How can an antibody satisfy a surface that mixes oily side chains with exposed, polar backbone? The target, a DUF2922 domain-containing protein from Selenomonadaceae, poses this problem where its strands meet a helix and the neighbouring loops. Methionine, leucine and valine offer surface to bury, while nearby peptide groups need hydrogen bonds to replace any water they lose.

Target sequence: MSTKKQLRMTMTMSSGKEMTMSLADPKDGLTKAEVTTCLQNVIDKKAIVAGEAYPVSIKDIAIQTVDTEKLS

Starting antibody Fv: VH: EVQLVQSGAEVKKPGSSVKVSCKASGGTFSNYLISWVRQAPGQGLEWMGGIVIMIYAKNYAQKFQGRVTITADESTSTAYMELSSLRSEDTAVYYCARGDNISFGFLSWGQGTLVTVSS VL: NFMLTQPHSVSESPGKTVTISCTRSSGNIDDYYFYWYQQRPGSAPTTVIYRNDQRRSGVPDRFSGSIDSSSNSASLTISGLKTEDEADYYCQSDDYLTFYSVFGGGTKLTVL

Predicted structure:
């Protein structure tokens, strides 16, 4: 049995389009507040871009968990 | 200004592991993305992986997947990189580098740690 | 997955201007930020340009960065070359979507 976790973070961009970022292996007990603080700083500093578009709001934060069970 | 101070040089045998530390000062450690970058003698810079401290989320370059482990300890403001199953071609200077939050762009660099792998 | 291609070496005389290119192999150059690092022999790299065109604190204004979408490249321009500018220069960009970082192969600048 293996378990894979991804943190998925969806931002609304200044263009109106969405941008989803994924990070592997987030810590156990990760809170929405911690992720929101991180992403709000990205918004405030325009720390990432996609062409001329920059992030303006947080749309969604989720933990995606995939359990793989090997059959014999 | 943010300073990154790394642990000292190491000499290792093939098949062993090395763990390099990177202590940050002069800022808020939880706001950093810490990356590890290596440079073999006479070669260019090679990104190994990184960790977003606040959310403890990581990614590794495919080349090192399965051999590298990056960790951090917020209480000591220190990041770590452990490389296992060392080979002679792992002889390099290993740097830590700091970006802000999720941005990888490096704004501060550690002084480097020479790791020599020899029989 | 993309590569960043730099010339292996460039040279120019003191007082002149040099431009070091960094070409992205696939995708659009303006999708992500670019960074430039200077490395003198025996020393750790230092950041000279961040977020395409911003100079790091303490970097002289004769260093500048730019993006050219038509050639799909970033450029580091150094005017008024000094002998202390002799170093290796690396460009770097990252993919925020998959959290993956890419360096160019490096350019050795010789000031003759």
């Amino acid at each position: 049995m293996s378990t894979k976790k991804q943190l998925r973070m969806t931002m609304t961009m200044s263009s109106g389009k969405e941008m989803t970022m994924s990070l592997a292996d987030p810590k156990d007990g990760l809170t929405k507040a911690e992720v929101t603080t991180c992403l709000q700083n990205v918004i405030d500093k325009k720390a990432i871009v996609a062409g001329e578009a920059y992030p303006v709001s947080i749309k969604d934060i989720a933990i995606q968990t995939v359990d793989t069970e090997k059959l014999s | 200004e943010v300073q990154l101070v790394q642990s000292g040089a190491e000499v290792k045998k093939p098949g062993s592991s090395v763990k390099v530390s990177c202590k940050a000062s002069g800022g808020t450690f939880s706001n950093y993305l810490i990356s590890w970058v290596r440079q073999a003698p006479g070669q260019g810079l090679e990104w190994m992986g990184g960790i977003v401290i606040m959310i403890y989320a990581k990614n590794y370059a495919q080349k090192f997947q399965g051999r590298v482990t990056i960790t951090a300890d917020e209480s000591t403001s220190t990041a770590y990189m452990e490389l296992s199953s060392l080979r002679s071609e792992d002889t390099a200077v290993y740097y830590c580098a700091r970006g802000d939050n999720i941005s990888f762009g490096f704004l501060s660099w550690g002084q480097g740690t020479l790791v020599t792998v020899s029989s | 997955n993309f590569m960043l291609t730099q010339p292996h070496s460039v040279s120019e005389s003191p007082g002149k201007t040099v431009t070091i290119s960094c070409t992205r192999s696939s995708g659009n150059i303006d999708d992500y930020y670019f960074y430039w690092y200077q490395q003198r022999p025996g020393s750790a790299p230092t950041t000279v340009i961040y977020r395409n065109d911003q100079r790091r604190s303490g970097v002289p204004d004769r260093f500048s960065g730019s993006i050219d979408s038509s050639s799909n490249s970033a450029s580091l321009t150094i005017s008024g070359l000094k002998t202390e500018d002799e170093a290796d220069y690396y460009c770097q960009s990252d993919d925020y979507l998959t959290f993956y970082s890419v360096f160019g192969g490096g350019t050795k600048l010789t000031v003759l």

All structures and changes in binding here come from computation, not from measurement. The prefixes H: and L: mark the antibody's heavy and light chains, unprefixed residues belong to the target, and numbering is sequential along each chain. Each candidate is made from, and compared with, the best design so far, called the baseline.

The first candidate changes H:lysine 58 to leucine in CDR-H2, where the lysine's backbone hydrogen-bonds to that of Ala24. Predicted affinity is about the same, and the baseline stays. The leucine only grazes Ala24, which suggests that the lysine contributes little that is hard to replace.

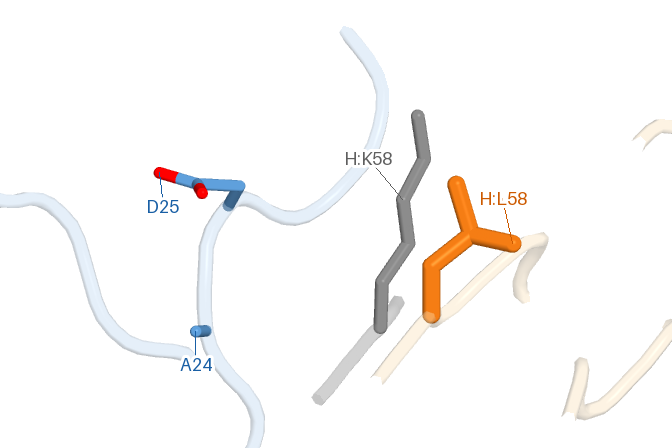
H:lysine 58 to leucine, with the old side chain in gray, the new one in orange, and target residues Ala24 and Asp25 in blue. Here and below, any dashes link polar atoms that lie close in one sampled model; the description keeps to bonds found in a majority of the models.

The next candidate pairs H:serine 103 to glutamate in CDR-H3 with L:leucine 97 to glycine in CDR-L3. The serine hardly reaches Ala47; the leucine rests against Met19 and shares a backbone hydrogen bond with Ser22. The pair scores above the baseline and replaces it. H:Glu103 now lies against Ala47, L:Gly97 keeps the Ser22 bond without the Met19 contact, and L:Asp31 gains a hydrogen bond to the Gly51 backbone. Longer reach or a more relaxed loop could be responsible, but neither edit can be credited alone.

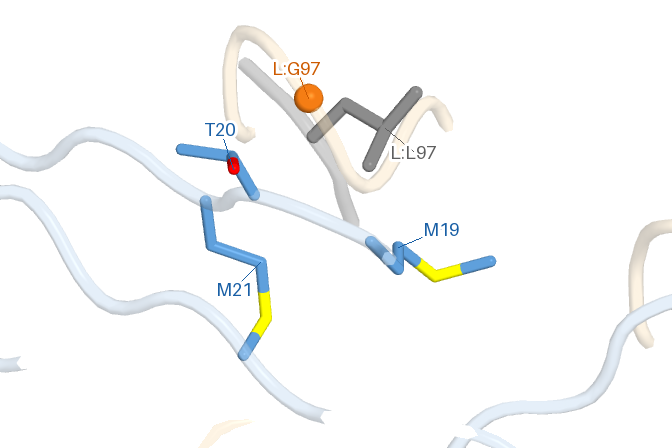
L:leucine 97 to glycine, beside Met19, Thr20 and Met21.

Changing H:lysine 58 to valine revisits the backbone link to Ala24. This candidate scores level with the baseline and is not kept. Valine makes only a glancing contact with Ala24, and H:Glu103 slips off Ala47. Since leucine and valine both pass unnoticed, the lysine's charge appears unimportant.

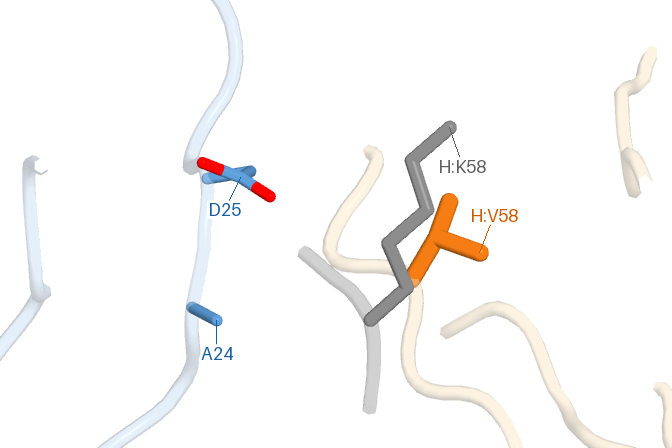
H:lysine 58 to valine, near Ala24 and Asp25.

In CDR-L3, L:glycine 97 to serine adds a small side chain to the residue bonded to the Ser22 backbone. The predicted stability of the complex is essentially unchanged, so glycine remains. Serine makes the same bond, as leucine does, consistent with a contact that needs only main-chain atoms.

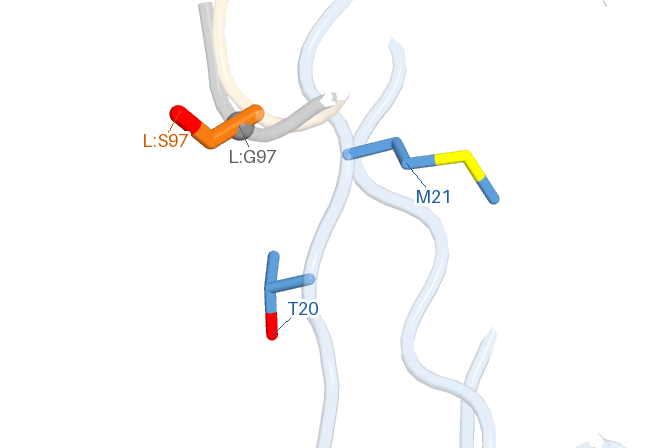
L:glycine 97 to serine, alongside Thr20 and Met21.

Next comes H:isoleucine 55 to leucine, at a CDR-H2 position that touches Leu30 and Val35 and forms a backbone hydrogen bond with Lys27. The edit is predicted to stabilize the complex and is carried forward. Leucine keeps those contacts and adds Glu34 and Cys38 on the helix, while H:Met54 reaches Glu34 and H:Asn101 hydrogen-bonds to Asn41. The two isomers are similarly hydrophobic, so the likely difference is shape: branching farther from the backbone may fit the helix better.

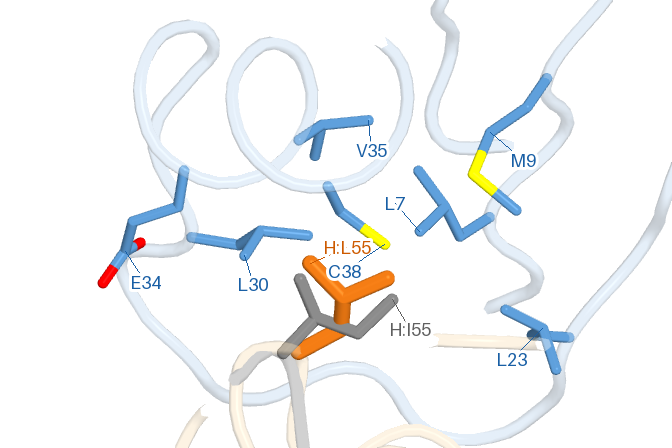
H:isoleucine 55 to leucine, among target residues including Leu30, Glu34, Val35 and Cys38.

In CDR-H3, H:isoleucine 102 to methionine alters a side chain lying against Met21 and Val42. This candidate outperforms the baseline in silico and takes its place. Methionine retains both partners and extends to Met9 and Cys38, probably because a long, flexible chain can reach farther between strands and helix. Elsewhere, H:Asn59 gains contact with Leu23 and hydrogen bonds to the Ser22 and Ala24 backbone. The salt bridge from H:Asp100 to Lys45 is lost, as are the contacts of H:Met54 with Glu34 and H:Asn101 with Cys38.

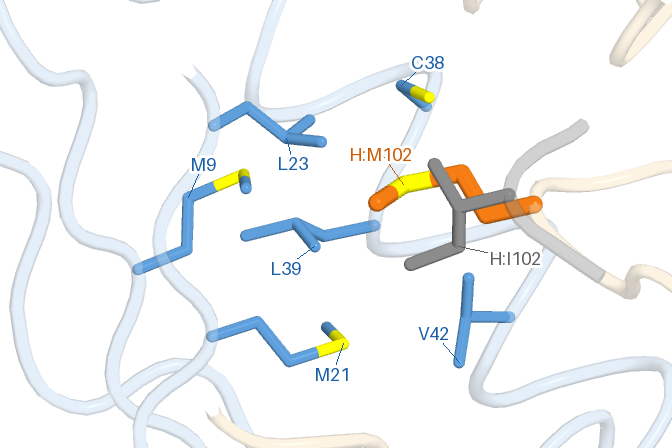
H:isoleucine 102 to methionine, with Met9, Met21, Cys38 and Val42 among its neighbours.

Another candidate combines L:tyrosine 33 to leucine in CDR-L1 with L:arginine 51 to serine in CDR-L2. The tyrosine covers Ala47, Ile48 and Val49 and hydrogen-bonds to the Lys46 backbone; the arginine bonds to the backbone of Lys45 and Lys46. Predicted affinity is far lower, and both edits are dropped. Leucine keeps only Val49, and serine has no lasting contact. H:Asn59 also disengages, although the H:Asp100 salt bridge returns. The shorter side chains probably leave backbone groups at the helix end unpartnered, but their shares of the loss cannot be separated.

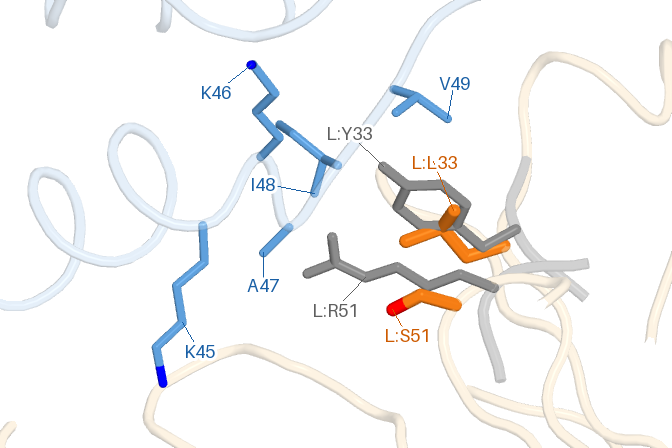
L:tyrosine 33 to leucine and L:arginine 51 to serine, facing Lys45 through Val49.

The edit H:asparagine 31 to aspartate places a charge in CDR-H1, where the asparagine only brushes Asn41. The candidate ties with the baseline, which stays. Aspartate touches Asn41 just as lightly, so this position is probably too peripheral for the swap to matter.

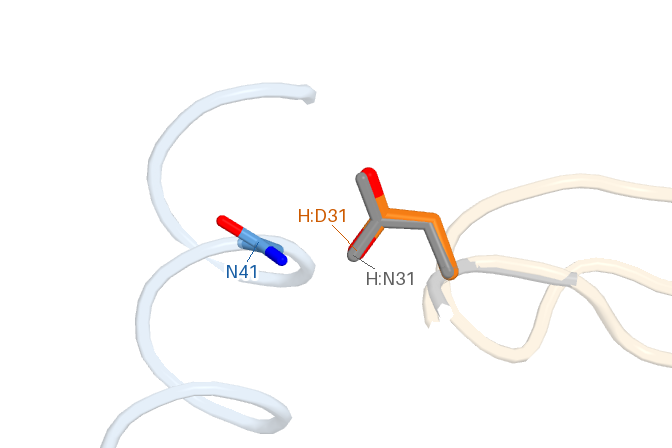
H:asparagine 31 to aspartate, near Asn41.

With L:tyrosine 96 to serine, the subject is a CDR-L3 ring that sits against Met19 and Ile48. The result is far inferior by the score, and tyrosine is retained. Serine scarcely reaches Met19, Ile48 or Val49, and the H:Asn59 contacts disappear. A small polar group presumably cannot cover the hydrophobic surface that the ring spans.

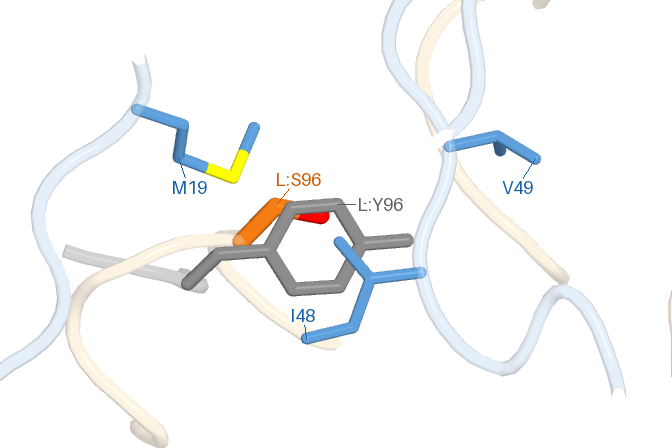
L:tyrosine 96 to serine, with Met19, Ile48 and Val49.

In the same loop, L:phenylalanine 99 to glutamate replaces a ring resting on Met21 and Leu23. This is predicted to destabilize the complex and is set aside. Glutamate finds no consistent partner, L:Gly97 loses its bond to Ser22, and H:Glu103 leaves Ala47. A carboxylate is costly to strip of water, and these nonpolar neighbours likely offer nothing in return.

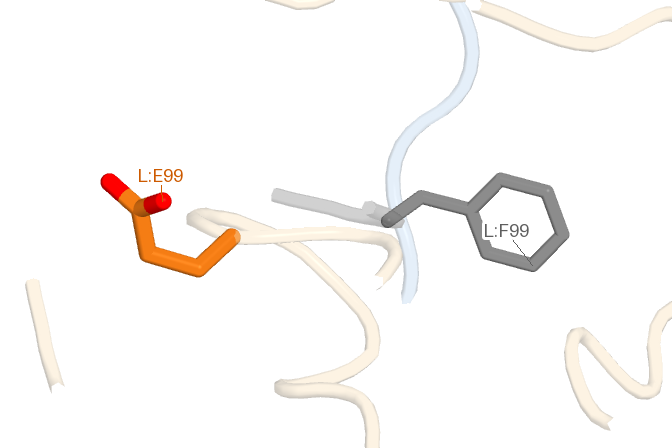
L:phenylalanine 99 to glutamate, with the previous binder superimposed on the new pose and no target residue close enough to draw.

The following candidate joins H:valine 52 to tyrosine, in CDR-H2, with L:phenylalanine 99 to leucine. Both original residues touch Leu23, and the phenylalanine also meets Met21. The combination scores far below the baseline and is discarded. The tyrosine contacts Cys38 instead of Leu23, and the leucine keeps only Leu23. Although H:Met102 gains Leu23, H:Ala57 leaves Pro26, and the bonds from H:Lys58 to Ala24 and H:Asn59 to Ser22 break. Added bulk may displace CDR-H2, though losing the phenylalanine ring could contribute too.

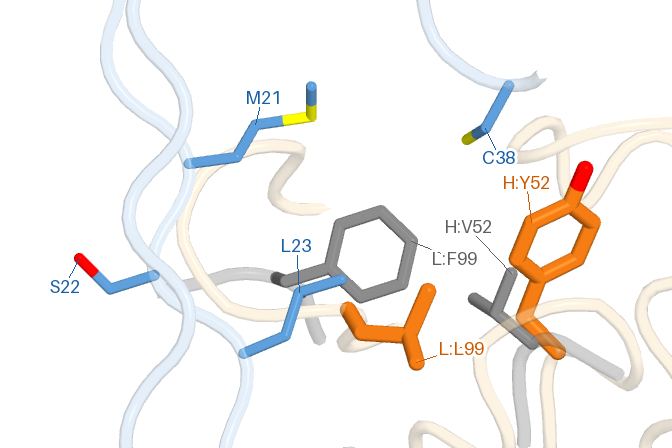
H:valine 52 to tyrosine and L:phenylalanine 99 to leucine, around Met21, Ser22, Leu23 and Cys38.

In CDR-L1, L:aspartate 31 to glutamate lengthens a side chain that touches Ala50 and hydrogen-bonds to the Gly51 backbone. Predicted affinity holds steady, and aspartate stays. Glutamate bonds to Gly51 through its own backbone, while H:Leu55 gains Leu7 and L:Tyr96 gains Met21, so gains and losses may balance. The H:Asn59 contacts vanish here too, which cautions against blaming them for other candidates' losses.

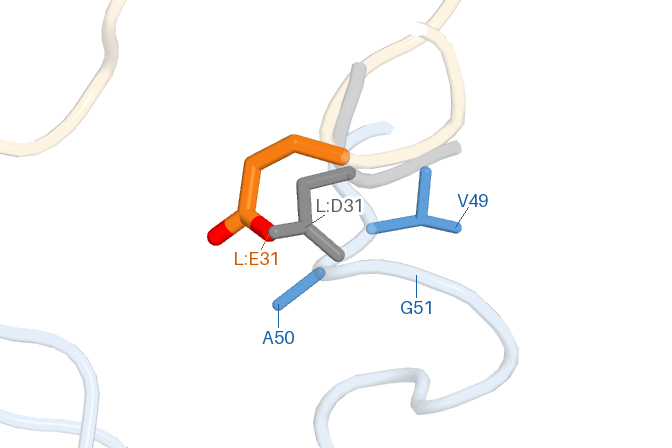
L:aspartate 31 to glutamate, beside Val49, Ala50 and Gly51.

H:leucine 55 to lysine is then tried together with L:arginine 51 to leucine. In the baseline, H:Leu55 nestles against Val35 and Cys38 and bonds to the Lys27 backbone, while L:Arg51 bonds to the backbone of Lys45 and Lys46. The candidate underperforms severely in silico and is not kept. Its position on the target is too uncertain for contacts to explain the result. Burying a charge and removing a hydrogen-bond donor are both plausible costs.

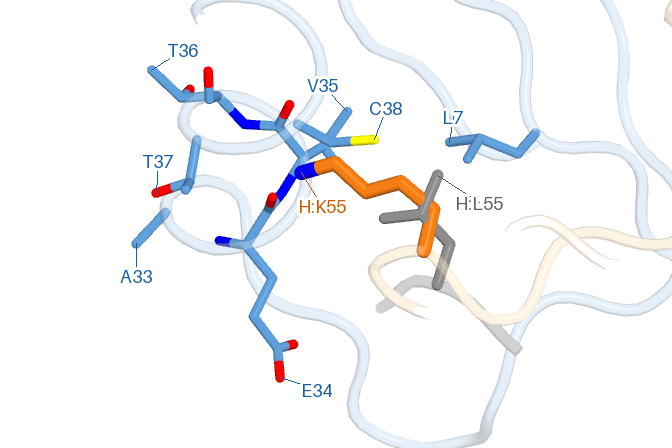
H:leucine 55 to lysine, with the variant superimposed on the earlier design's pose near Leu7, Glu34, Val35 and Cys38.

The edit L:aspartate 31 to arginine reverses the charge on the residue contacting Ala50 and Gly51. Predicted affinity is lower, so the baseline stands. Arginine merely skims Val49, and H:Asn59 lets go, although L:Tyr32 picks up Ala50 and H:Leu55 reaches Leu7. Aspartate and glutamate each keep a bond to Gly51, so its loss is a likely cause, perhaps driven by size or charge.

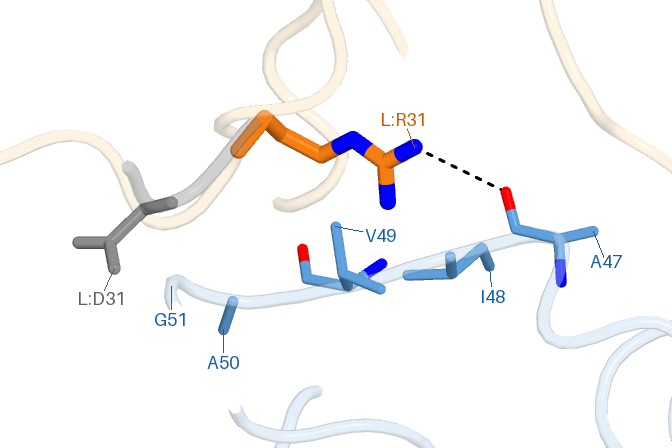
L:aspartate 31 to arginine, along Ala47 through Gly51.

In CDR-H2, H:alanine 57 to tryptophan enlarges a residue tucked against Leu23 and Pro26. The edit is predicted to destabilize the complex greatly and is rejected. Tryptophan keeps only Leu23, and the bonds from H:Leu55 to Lys27, H:Lys58 to Ala24 and H:Asn59 to Ser22 are lost. H:Met54 gains Lys27 and Glu34, and the H:Asp100 salt bridge re-forms, but the large ring probably pushes the loop out of its close fit.

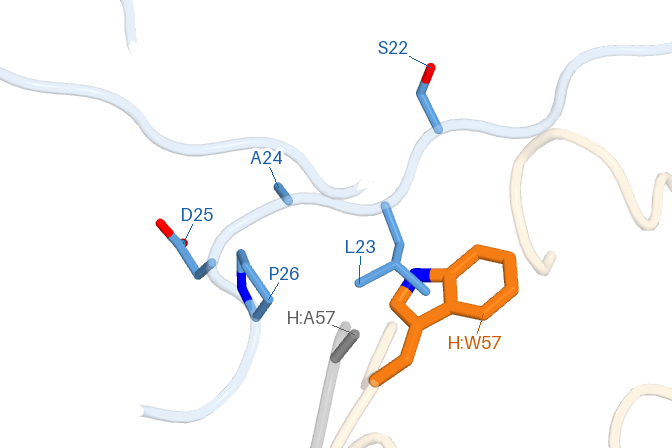
H:alanine 57 to tryptophan, next to Ser22 through Pro26.

The best design overall carries H:isoleucine 55 to leucine, H:isoleucine 102 to methionine, H:serine 103 to glutamate and L:leucine 97 to glycine. It scores far above the starting antibody, and its interface is modelled with confidence.

Final sequence: VH: EVQLVQSGAEVKKPGSSVKVSCKASGGTFSNYLISWVRQAPGQGLEWMGGIVIMLYAKNYAQKFQGRVTITADESTSTAYMELSSLRSEDTAVYYCARGDNMEFGFLSWGQGTLVTVSS VL: NFMLTQPHSVSESPGKTVTISCTRSSGNIDDYYFYWYQQRPGSAPTTVIYRNDQRRSGVPDRFSGSIDSSSNSASLTISGLKTEDEADYYCQSDDYGTFYSVFGGGTKLTVL

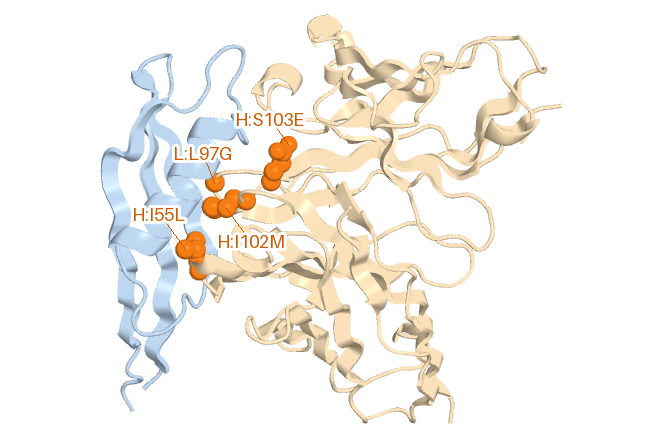
The whole final complex, with the target in pale blue, the binder in pale orange, and side chains that differ from the start as orange spheres.

For this target, the predictions favor well-fitted hydrophobic side chains along the helix and strands: leucine at H:55 against Val35 and Cys38, and flexible methionine at H:102 reaching Met9, Met21, Cys38 and Val42. They also favor aromatic rings at L:96, over Met19 and Ile48, and at L:99, over Met21 and Leu23.

The preferred polar contacts go mainly to the target's backbone. An acidic residue at L:31 keeps the link to Gly51, and L:Tyr33 and L:Arg51 engage the helix end, although the evidence for those two comes from combined edits. Glycine or serine suffices at L:97, with glutamate at H:103 supported only as part of a pair. H:31 and H:58 tolerate the substitutions tried, and the salt bridge to Lys45 appears dispensable.

The predictions argue against bulk at H:57 and possibly H:52, against charge at L:99 and probably H:55, against arginine at L:31, and against trading the L:96 ring for a small polar group.